Target, the lysozyme inhibitor LprI-like N-terminal domain-containing protein from Legionella: MKFYKTYFLVVFFSIATSLHAEKYQYNGNCKFIGNVENFKHCLDEELVLYDRELNDLYKSYFNNKPSKYLRKAETSWIKFKEDDCDYIAAEVNGGSYYDVIYKACLINKTKVRINDLKRSFFFFGWFKNIKK

Starting antibody, heavy chain then light chain, each numbered sequentially from its own first residue: VH: EVQLQQSGVELVRAGSSVKMSCKASGYTSRHYYMNWVKQRPGQGLEWIGYNDMGNGNTAYNEKFKGKTTLTVDKSSSTAYMQLRSLTSEDSAVYFCARSDRFTSPGAFDYWGQGTTLTVSS VL: DIQMTQIPSSLSASLGDRVSISCRASQDIYKYLNWYQQKPDGTIKLLIYFAKLLQSGVPSRFSGSGSGTDYSLTISNLEQEDIATYFCQQTYSKPTTFGGGTKLEIK

Co-folded model of the target and the binder:
């Protein structure tokens, strides 16, 4: 893996191990039981639902306070997720599994992004309640 | 906001060719398809094919494979459809429509306004 | 190709009514089913995707249901602006195919 060359400088092995593990972990609820077609259908449904959840979260924030910074962050995140998931799918590409790995990766990225945004929105609410 | 702007009305003679355009504007991912749909007067919608706007790959409905050529200009985000050897059966409204290849399983979430083609004999 | 049978082909109803439009696929399409509205001026917009998910900006009086081969679109509290033709579409298999349409009129 491309991250091993810094082992000496990173005495915290858990951090490096976490980075490698998270790249390949599918964090959704679909199970590979039965044939590949059923797994693909589950991934499609899961991705659709998480993508909708993320978009609804963005809309709720834009309606409260539109921000050019949030729009820019959204644009950058979309480019990152597409490039990173292309990289991951290409690394394990046996041909026929590229789309499965890509979709699983998109699900992972989307769930993480939802959590990141919820934490940010919670922080804004907490900060407003402190009052100056 | 995503907008799909199609080229204007076409009145052409049988036997000729026509090329119509669909320009996408607004925020878009590079991972989408531009689809083309035919609607003859009074009835139904037929899918013609798409271009993958990211890599240029195409897919065609077999019914239209010898009739149509789908191309893209990625620098202007414009998709083109050429129809050849026109007959009266080609008179229709033609729509372009976007679909996300990975996050919406094939839903056409944005549509152009349509281009009306009339083929005269 | 997957055939999509849409019933009824036309429908007349009163303001405030609840109406349903049926769409049957010739084989299982695993909820890869979308609904579109075409207004009288010819413009088309997405209403429902993946059988039951409401597109952003679409009023909640529109709903979708179904699985397997049988799907439906329901419009509650019918309004004047709902005068349109409605189409279902399967996206499970290429070529993607549409139902024949349902023309809705308000009497």
């Amino acid at each position: 893996m491309k991250f091993y060359k810094t082992y000496f400088l990173v005495v915290f092995f858990s951090i490096a191990t976490s980075l490698h593990a998270e790249k390949y972990q599918y964090n959704g609820n679909c199970k590979f039981i039965g044939n590949v077609e059923n797994f693909k259908h589950c991934l499609d449904e899961e991705l659709v639902l998480y993508d909708r959840e993320l978009n609804d979260l963005y809309k709720s924030y834009f309606n409260n306070k539109p921000s050019k910074y949030l729009r820019k962050a959204e644009t950058s995140w979309i480019k990152f997720k597409e490039d990173d998931c292309d990289y991951i799918a290409a690394e394990v590409n046996g041909g026929s599994y590229y789309d499965v790995i890509y979709k699983a990766c998109l699900i992972n990225k989307t769930k993480v992004r939802i959590n990141d945004l919820k934490r940010s929105f919670f922080f804004f609410g907490w900060f407003k309640n402190i009052k100056k | 906001e995503v907008q799909l702007q199609q080229s204007g009305v076409e009145l052409v003679r049988a036997g000729s060719s026509v090329k119509m355009s669909c320009k996408a504007s607004g925020y878009t991912s590079r991972h989408y398809y531009m689809n083309w749909v035919k609607q003859r007067p009074g009835q139904g919608l037929e899918w013609i094919g798409y271009n993958d706007m990211g890599n240029g790959n195409t897919a065609y409905n077999e019914k239209f494979k010898g009739k149509t050529t789908l191309t893209v200009d990625k620098s202007s985000s414009t998709a083109y459809m050429q129809l050849r050897s026109l007959t009266s059966e080609d008179s229709a409204v033609y729509f372009c429509a976007r679909s996300d290849r990975f996050t919406s399983p094939g839903a056409f979430d944005y549509w152009g306004q349509g281009t009306t083609l009339t083929v005269s004999s | 190709d997957i055939q999509m049978t849409q019933i009824p082909s036309s429908l007349s109803a009163s303001l405030g009514d609840r109406v349903s439009i049926s769409c049957r696929a010739s084989q299982d399409i695993y909820k890869y089913l979308n609904w579109y509205q075409q207004k009288p001026d010819g413009t088309i917009k997405l209403l429902i995707y993946f059988a039951k998910l409401l597109q952003s900006g679409v009023p909640s009086r529109f709903s979708g249901s179904g699985s397997g081969t049988d799907y439906s679109l329901t419009i509650s509290n019918l309004e004047q602006e709902d005068i349109a033709t409605y189409f279902c579409q399967q996206t499970y298999s290429k070529p993607t195919t549409f139902g024949g349409g349902t023309k809705l009129e308000i009497k």

Every structure and every effect on binding described here was computed, not measured in an experiment.

## Step 1: heavy-chain Y33N and light-chain Y92V

The model said that Y33N and Y92V together greatly weakened the interface with the target, so the starting design stayed the running best. Heavy-chain Y33 sits in CDR-H1 and had no steady contact with the target. Light-chain Y92, in CDR-L3, packed its aromatic ring against target H41. With both mutations in place, the model no longer settled on a reliable placement for either residue, so no new contacts can be read. Valine is smaller than tyrosine and has no ring or hydroxyl, which may have cost the packing on H41. The two changes were made together, however, and Y33N could be just as responsible.

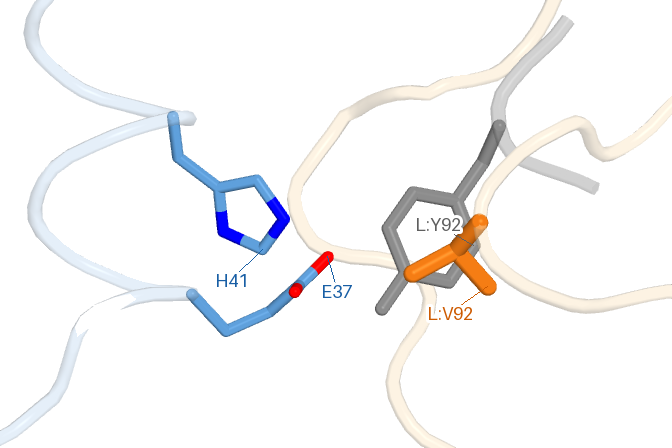
Light-chain Y92V in close-up, with the old side chain in gray, the new one in orange, and target residues E37 and H41 in blue. Only one of the repeated predictions is pictured each time, with dashes for its possible hydrogen bonds; the text follows the consensus of the predictions, so the two can differ.

## Step 2: heavy-chain G54K and light-chain Y92N

The binder was altered by G54K and Y92N, and its predicted grip on the target was thereby tightened. This pair became the running best. Heavy-chain G54, in CDR-H2, had no side chain to offer and no steady contact. Lysine there formed a modelled salt bridge with target D86, while heavy-chain R30 gave up its own salt bridge with that residue. In CDR-L3, N92 kept only a faint touch on H41, and the neighboring light-chain Y32 gained a hydrogen bond to H41. The likeliest help is the added positive charge beside an acidic stretch of the target, though the share owed to each mutation is unknown.

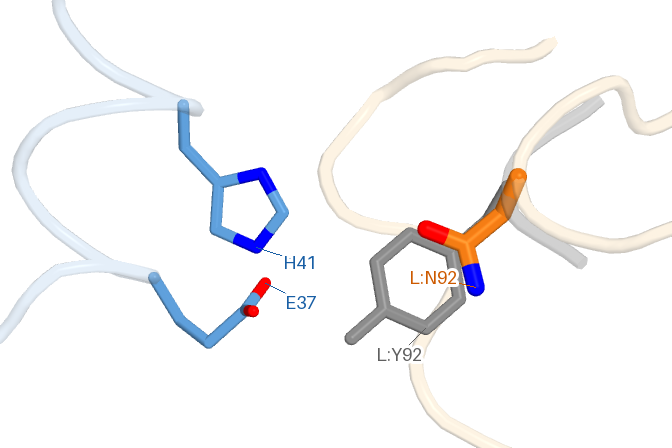
Light-chain Y92N in close-up, with target residues E37 and H41.

## Step 3: heavy-chain R101I and light-chain L54Q

Should the binder carry R101I and L54Q, its affinity for the target would be expected to fall. The running best was unchanged. Heavy-chain R101, in CDR-H3, had formed a salt bridge with target D99. Isoleucine carries no charge, and it made no steady contact at all. Light-chain position 54, in CDR-L2, held its hydrogen bond to target R52 through the change, because that bond comes from the binder's backbone rather than its side chain. The lost charge pair is therefore the more visible candidate for the drop, but L54Q was not tested alone.

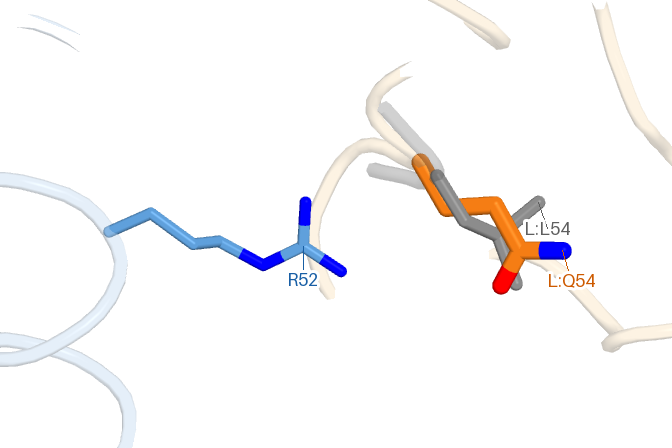
Light-chain L54Q in close-up, with target residue R52.

## Step 4: heavy-chain F102P and light-chain Y30N

F102P and Y30N together seemed to diminish predicted affinity severely, and the running best stood. Heavy-chain F102, in CDR-H3, had packed on target D99, Y102, K103 and L106. Light-chain Y30, in CDR-L1, had packed on H41. The model gave no dependable position for either replacement. Both mutations removed an aromatic ring from a residue that had been packing on the target, which is a plausible reason for the fall. The pair does not show which loss mattered more.

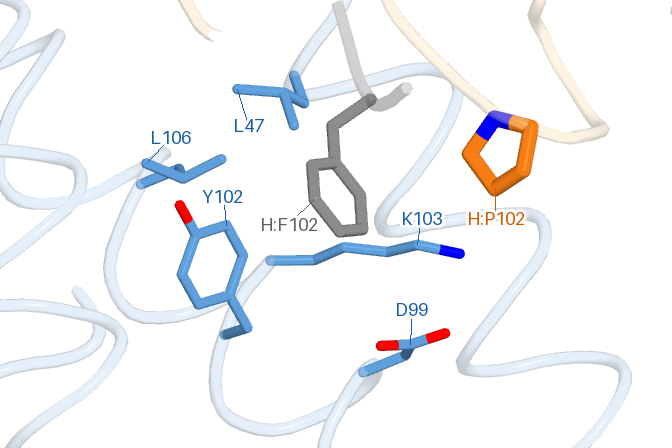
Heavy-chain F102P in close-up, with the variant laid onto the earlier design's pose and target residues L47, D99, Y102, K103 and L106.

## Step 5: heavy-chain F102R and heavy-chain P105I

The F102R and P105I variant was scored, and the predicted verdict was strongly detrimental. It was not carried forward. Both residues lie in CDR-H3. F102 again began with its packing on target D99, Y102, K103 and L106, while P105 packed on target V48. Neither new side chain was placed with any certainty. Arginine is long enough to reach the target, but it is charged and lacks a ring, so it may be a poor substitute for phenylalanine here. P105I changed at the same time and may have contributed.

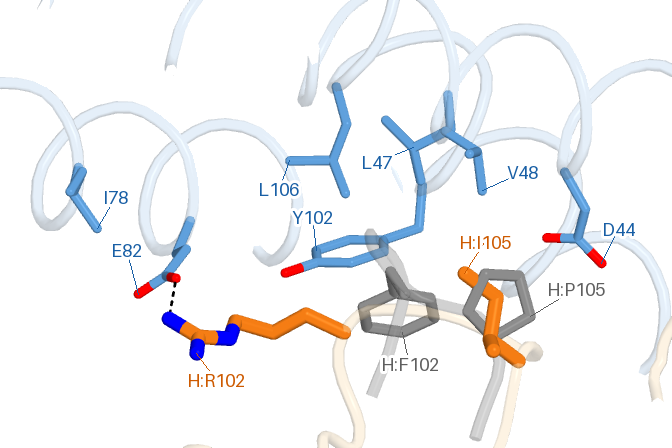
Heavy-chain F102R and P105I in close-up, with target residues D44, L47, V48, I78, E82, Y102 and L106.

## Step 6: heavy-chain T103R and light-chain L54R

After T103R and L54R, the predicted affinity for the target was about the same, and the running best was kept. Heavy-chain T103, in CDR-H3, had packed on target L47 and D51. Arginine kept the packing on D51, added a salt bridge with it, and formed a hydrogen bond to N55, but lost its hold on L47. Nearby, heavy-chain F102 picked up packing on L47 and dropped D99. Light-chain R54 kept the backbone hydrogen bond to R52. The new charge pair may simply have offset the lost packing.

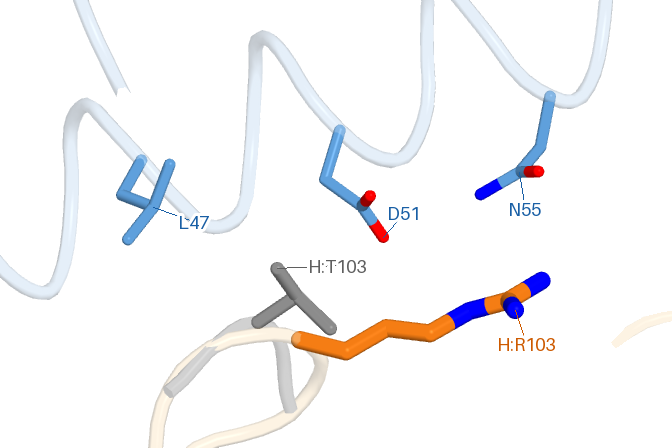
Heavy-chain T103R in close-up, with target residues L47, D51 and N55.

## Step 7: heavy-chain T103R and light-chain Y49W

The model said that T103R with Y49W left the interface with the target essentially intact, so the running best did not change. Heavy-chain R103 again formed a salt bridge with D51, but this time it also lay close to the like charge of target K81. Light-chain Y49, a framework residue, packed on V48, and so did the tryptophan that replaced it. Elsewhere, heavy-chain P105 gained packing on D44. Heavy-chain F102 lost L106, light-chain L53 lost L49, and the backbone bond from light-chain L54 to R52 disappeared. As in the previous step, gains in charge pairing probably came at the price of other contacts.

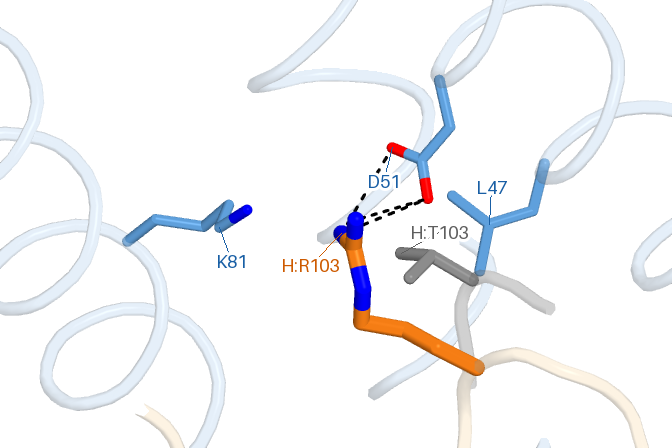
Heavy-chain T103R, from the variant that also carries light-chain Y49W, with target residues L47, D51 and K81.

## Step 8: heavy-chain F102Y and light-chain Y32K

The binder was altered by F102Y and Y32K, and its grip was tightened, according to the prediction. This variant became the running best. Heavy-chain Y102 kept an aromatic ring in CDR-H3 but now packed on target K81 in place of its former partners. Light-chain Y32, in CDR-L1, had packed on and hydrogen-bonded to both H41 and D44. Lysine kept the hydrogen bond to H41 and the packing on D44, and it added a salt bridge with D44. Heavy-chain K54 also gained a salt bridge with D83, and light-chain F50 gained packing on V48. Pairing a positive lysine with the acidic D44 is a reasonable explanation, although F102Y may have helped too.

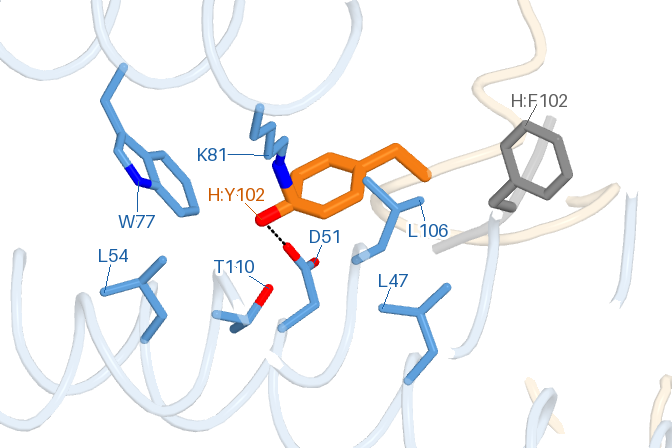
Heavy-chain F102Y in close-up, with target residues L47, D51, L54, W77, K81, L106 and T110.

## Step 9: heavy-chain H31N and light-chain N92A

Should the binder carry H31N and N92A, its affinity for the target would be expected to fall. Neither mutation was kept. In CDR-H1, heavy-chain H31 had only grazed E82, and asparagine did little more, touching I78 and E82 lightly. In CDR-L3, the slight contact between N92 and H41 vanished with alanine. Heavy-chain K54 also lost its salt bridge with D83. These are small changes, and they do not clearly account for the result.

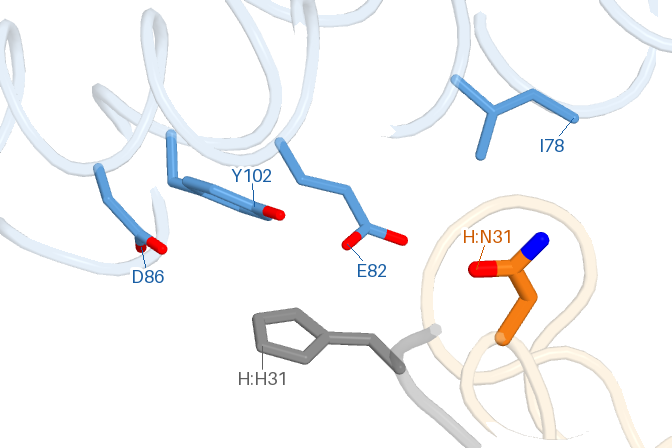
Heavy-chain H31N in close-up, with target residues I78, E82, D86 and Y102.

## Step 10: heavy-chain Y27K and light-chain L54K

Y27K and L54K together seemed to leave predicted affinity about where it was, and the running best remained. Heavy-chain Y27, in CDR-H1, had packed on target T75, and lysine made no steady contact there. Light-chain K54 kept the backbone hydrogen bond to R52. The salt bridge between heavy-chain K54 and D83 was lost here as well, yet the score held. That bridge alone is therefore a poor guide to the outcome.

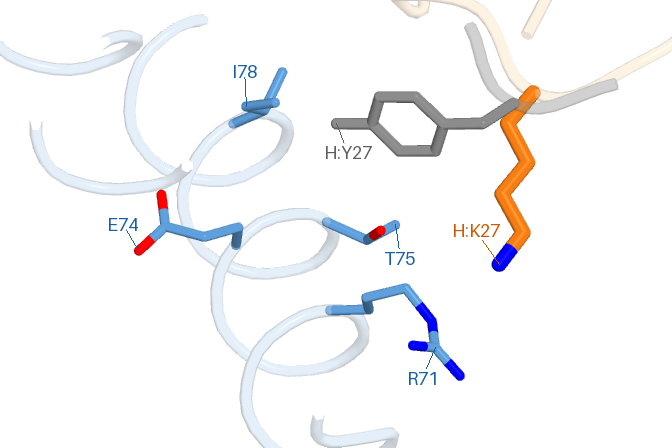
Heavy-chain Y27K in close-up, with target residues R71, E74, T75 and I78.

## Step 11: heavy-chain S29F and heavy-chain S104L

The S29F and S104L variant was scored, and the predicted verdict was detrimental. The running best was retained. Heavy-chain S29, in CDR-H1, had brushed against I78 and E82, while S104, in CDR-H3, had no steady contact. Neither of the larger, greasier replacements found a steady partner on the target, though heavy-chain H31 gained packing on I78. Extra hydrophobic bulk with nothing to pack against may have been a burden, but the contacts do not prove it.

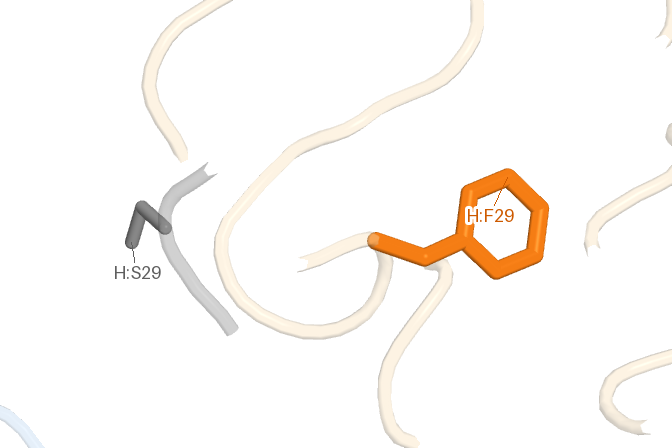
Heavy-chain S29F in close-up, with the old binder laid onto the new pose and no target residue close enough to be drawn.

## Step 12: light-chain L54Y and light-chain S56R

After L54Y and S56R, the predicted affinity for the target was about the same, and the running best was left as it was. Both positions are in CDR-L2. Y54 kept the backbone hydrogen bond to R52. S56 had formed a hydrogen bond to K59, whereas arginine packed on K59 and set two positive charges near each other. That repulsion may have cancelled whatever the added packing offered.

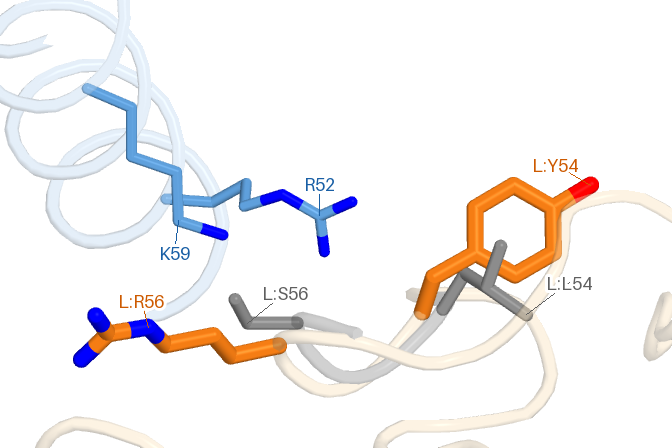
Light-chain S56R and L54Y in close-up, with target residues R52 and K59.

## Step 13: heavy-chain H31F and heavy-chain Y33H

The model said that H31F and Y33H strengthened the interface with the target, and the pair was carried forward as the running best. Both lie in CDR-H1. H31 had barely met E82, while F31 packed on target T75, I78 and K79. Position 33 had no steady contact before or after. The binder's pose also shifted: heavy-chain R30 gained a salt bridge with E82, and K54 packed on E82 but gave up its salt bridge with D83. Less favorably, heavy-chain D100 came close to the like charge of D51. The aromatic packing of F31 is a likely contributor, but the shift and Y33H prevent a firm assignment.

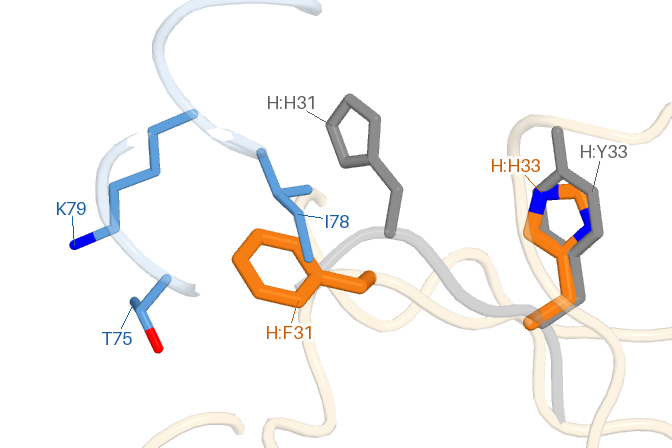
Heavy-chain H31F and Y33H in close-up, with the old binder laid onto the new pose and target residues T75, I78 and K79.

## Step 14: heavy-chain R30T and heavy-chain S104G

The binder was altered by R30T and S104G, and its predicted grip on the target was thereby loosened. The running best was not replaced. Heavy-chain R30, in CDR-H1, had packed on K79 and formed a salt bridge with E82. Threonine, shorter and uncharged, made no steady contact. In CDR-H3, S104 had lightly touched D44 and K103, and glycine touched only D44. Heavy-chain K54 regained its salt bridge with D83 and P105 packed on V48, but the score still fell. Losing the charge of R30 is the most visible reason, with S104G a possible partner in it.

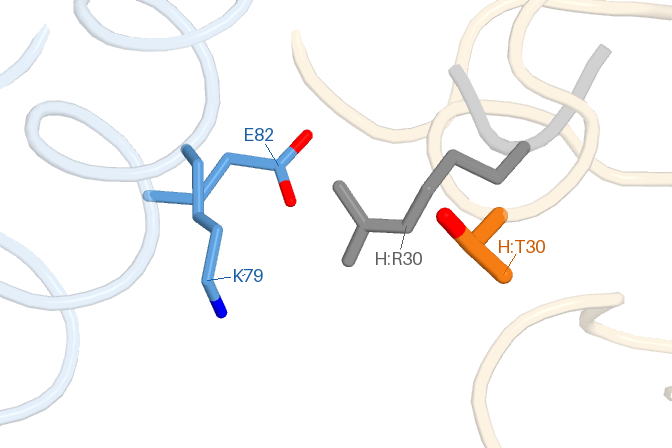
Heavy-chain R30T in close-up, with target residues K79 and E82.

## What this target wants from a binder

The overall best was the design from step 13, carrying heavy-chain H31F, Y33H, G54K and F102Y with light-chain Y32K and Y92N. It was predicted to bind far better than the start, with moderate confidence in its modelled interface.

Final design, heavy chain then light chain: VH: EVQLQQSGVELVRAGSSVKMSCKASGYTSRFYHMNWVKQRPGQGLEWIGYNDMKNGNTAYNEKFKGKTTLTVDKSSSTAYMQLRSLTSEDSAVYFCARSDRYTSPGAFDYWGQGTTLTVSS VL: DIQMTQIPSSLSASLGDRVSISCRASQDIYKKLNWYQQKPDGTIKLLIYFAKLLQSGVPSRFSGSGSGTDYSLTISNLEQEDIATYFCQQTNSKPTTFGGGTKLEIK

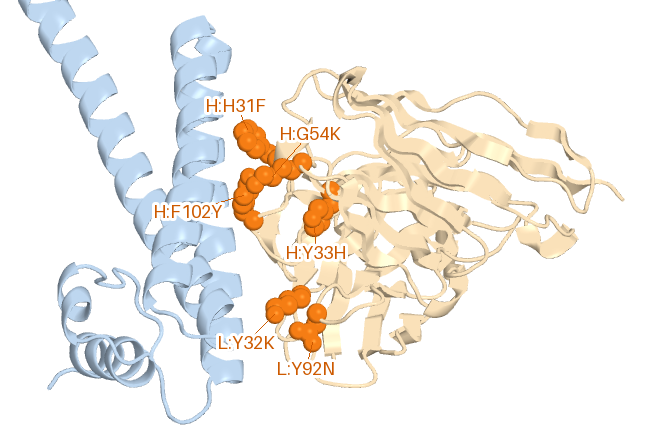
The whole final complex, with the target in pale blue, the binder in pale orange, and the side chains that differ from the start shown as orange spheres.

The predictions favor positive charge facing the target's acidic residues. On the heavy chain, R30, K54 and R101 all pair with E82 in the final model, and the variants that removed R30 or R101 scored worse. On the light chain, K32 pairs with D44 and K31 with E45, though K31 was never varied.

They also favor aromatic side chains at heavy-chain 31 and 102. Phenylalanine at 31 packs on T75, I78 and K79, while asparagine there came with a loss. At 102, tyrosine came with a gain, and proline and arginine each came with a large loss. Every one of these changes had a partner, so the lessons remain provisional.

Some positions look tolerant. Light-chain 54 binds R52 through its backbone, and arginine, lysine and tyrosine there left the score about level; glutamine appeared only beside the loss of R101. Heavy-chain T103R and light-chain S56R were also neutral in their pairs. At light-chain 92, asparagine was carried forward, while valine and alanine appeared only in losing pairs.

The predictions advise against giving up the charge at heavy-chain 30 or 101, or the ring at 102. They also give no support for greasy bulk at heavy-chain 29 and 104, where it found nothing to pack against.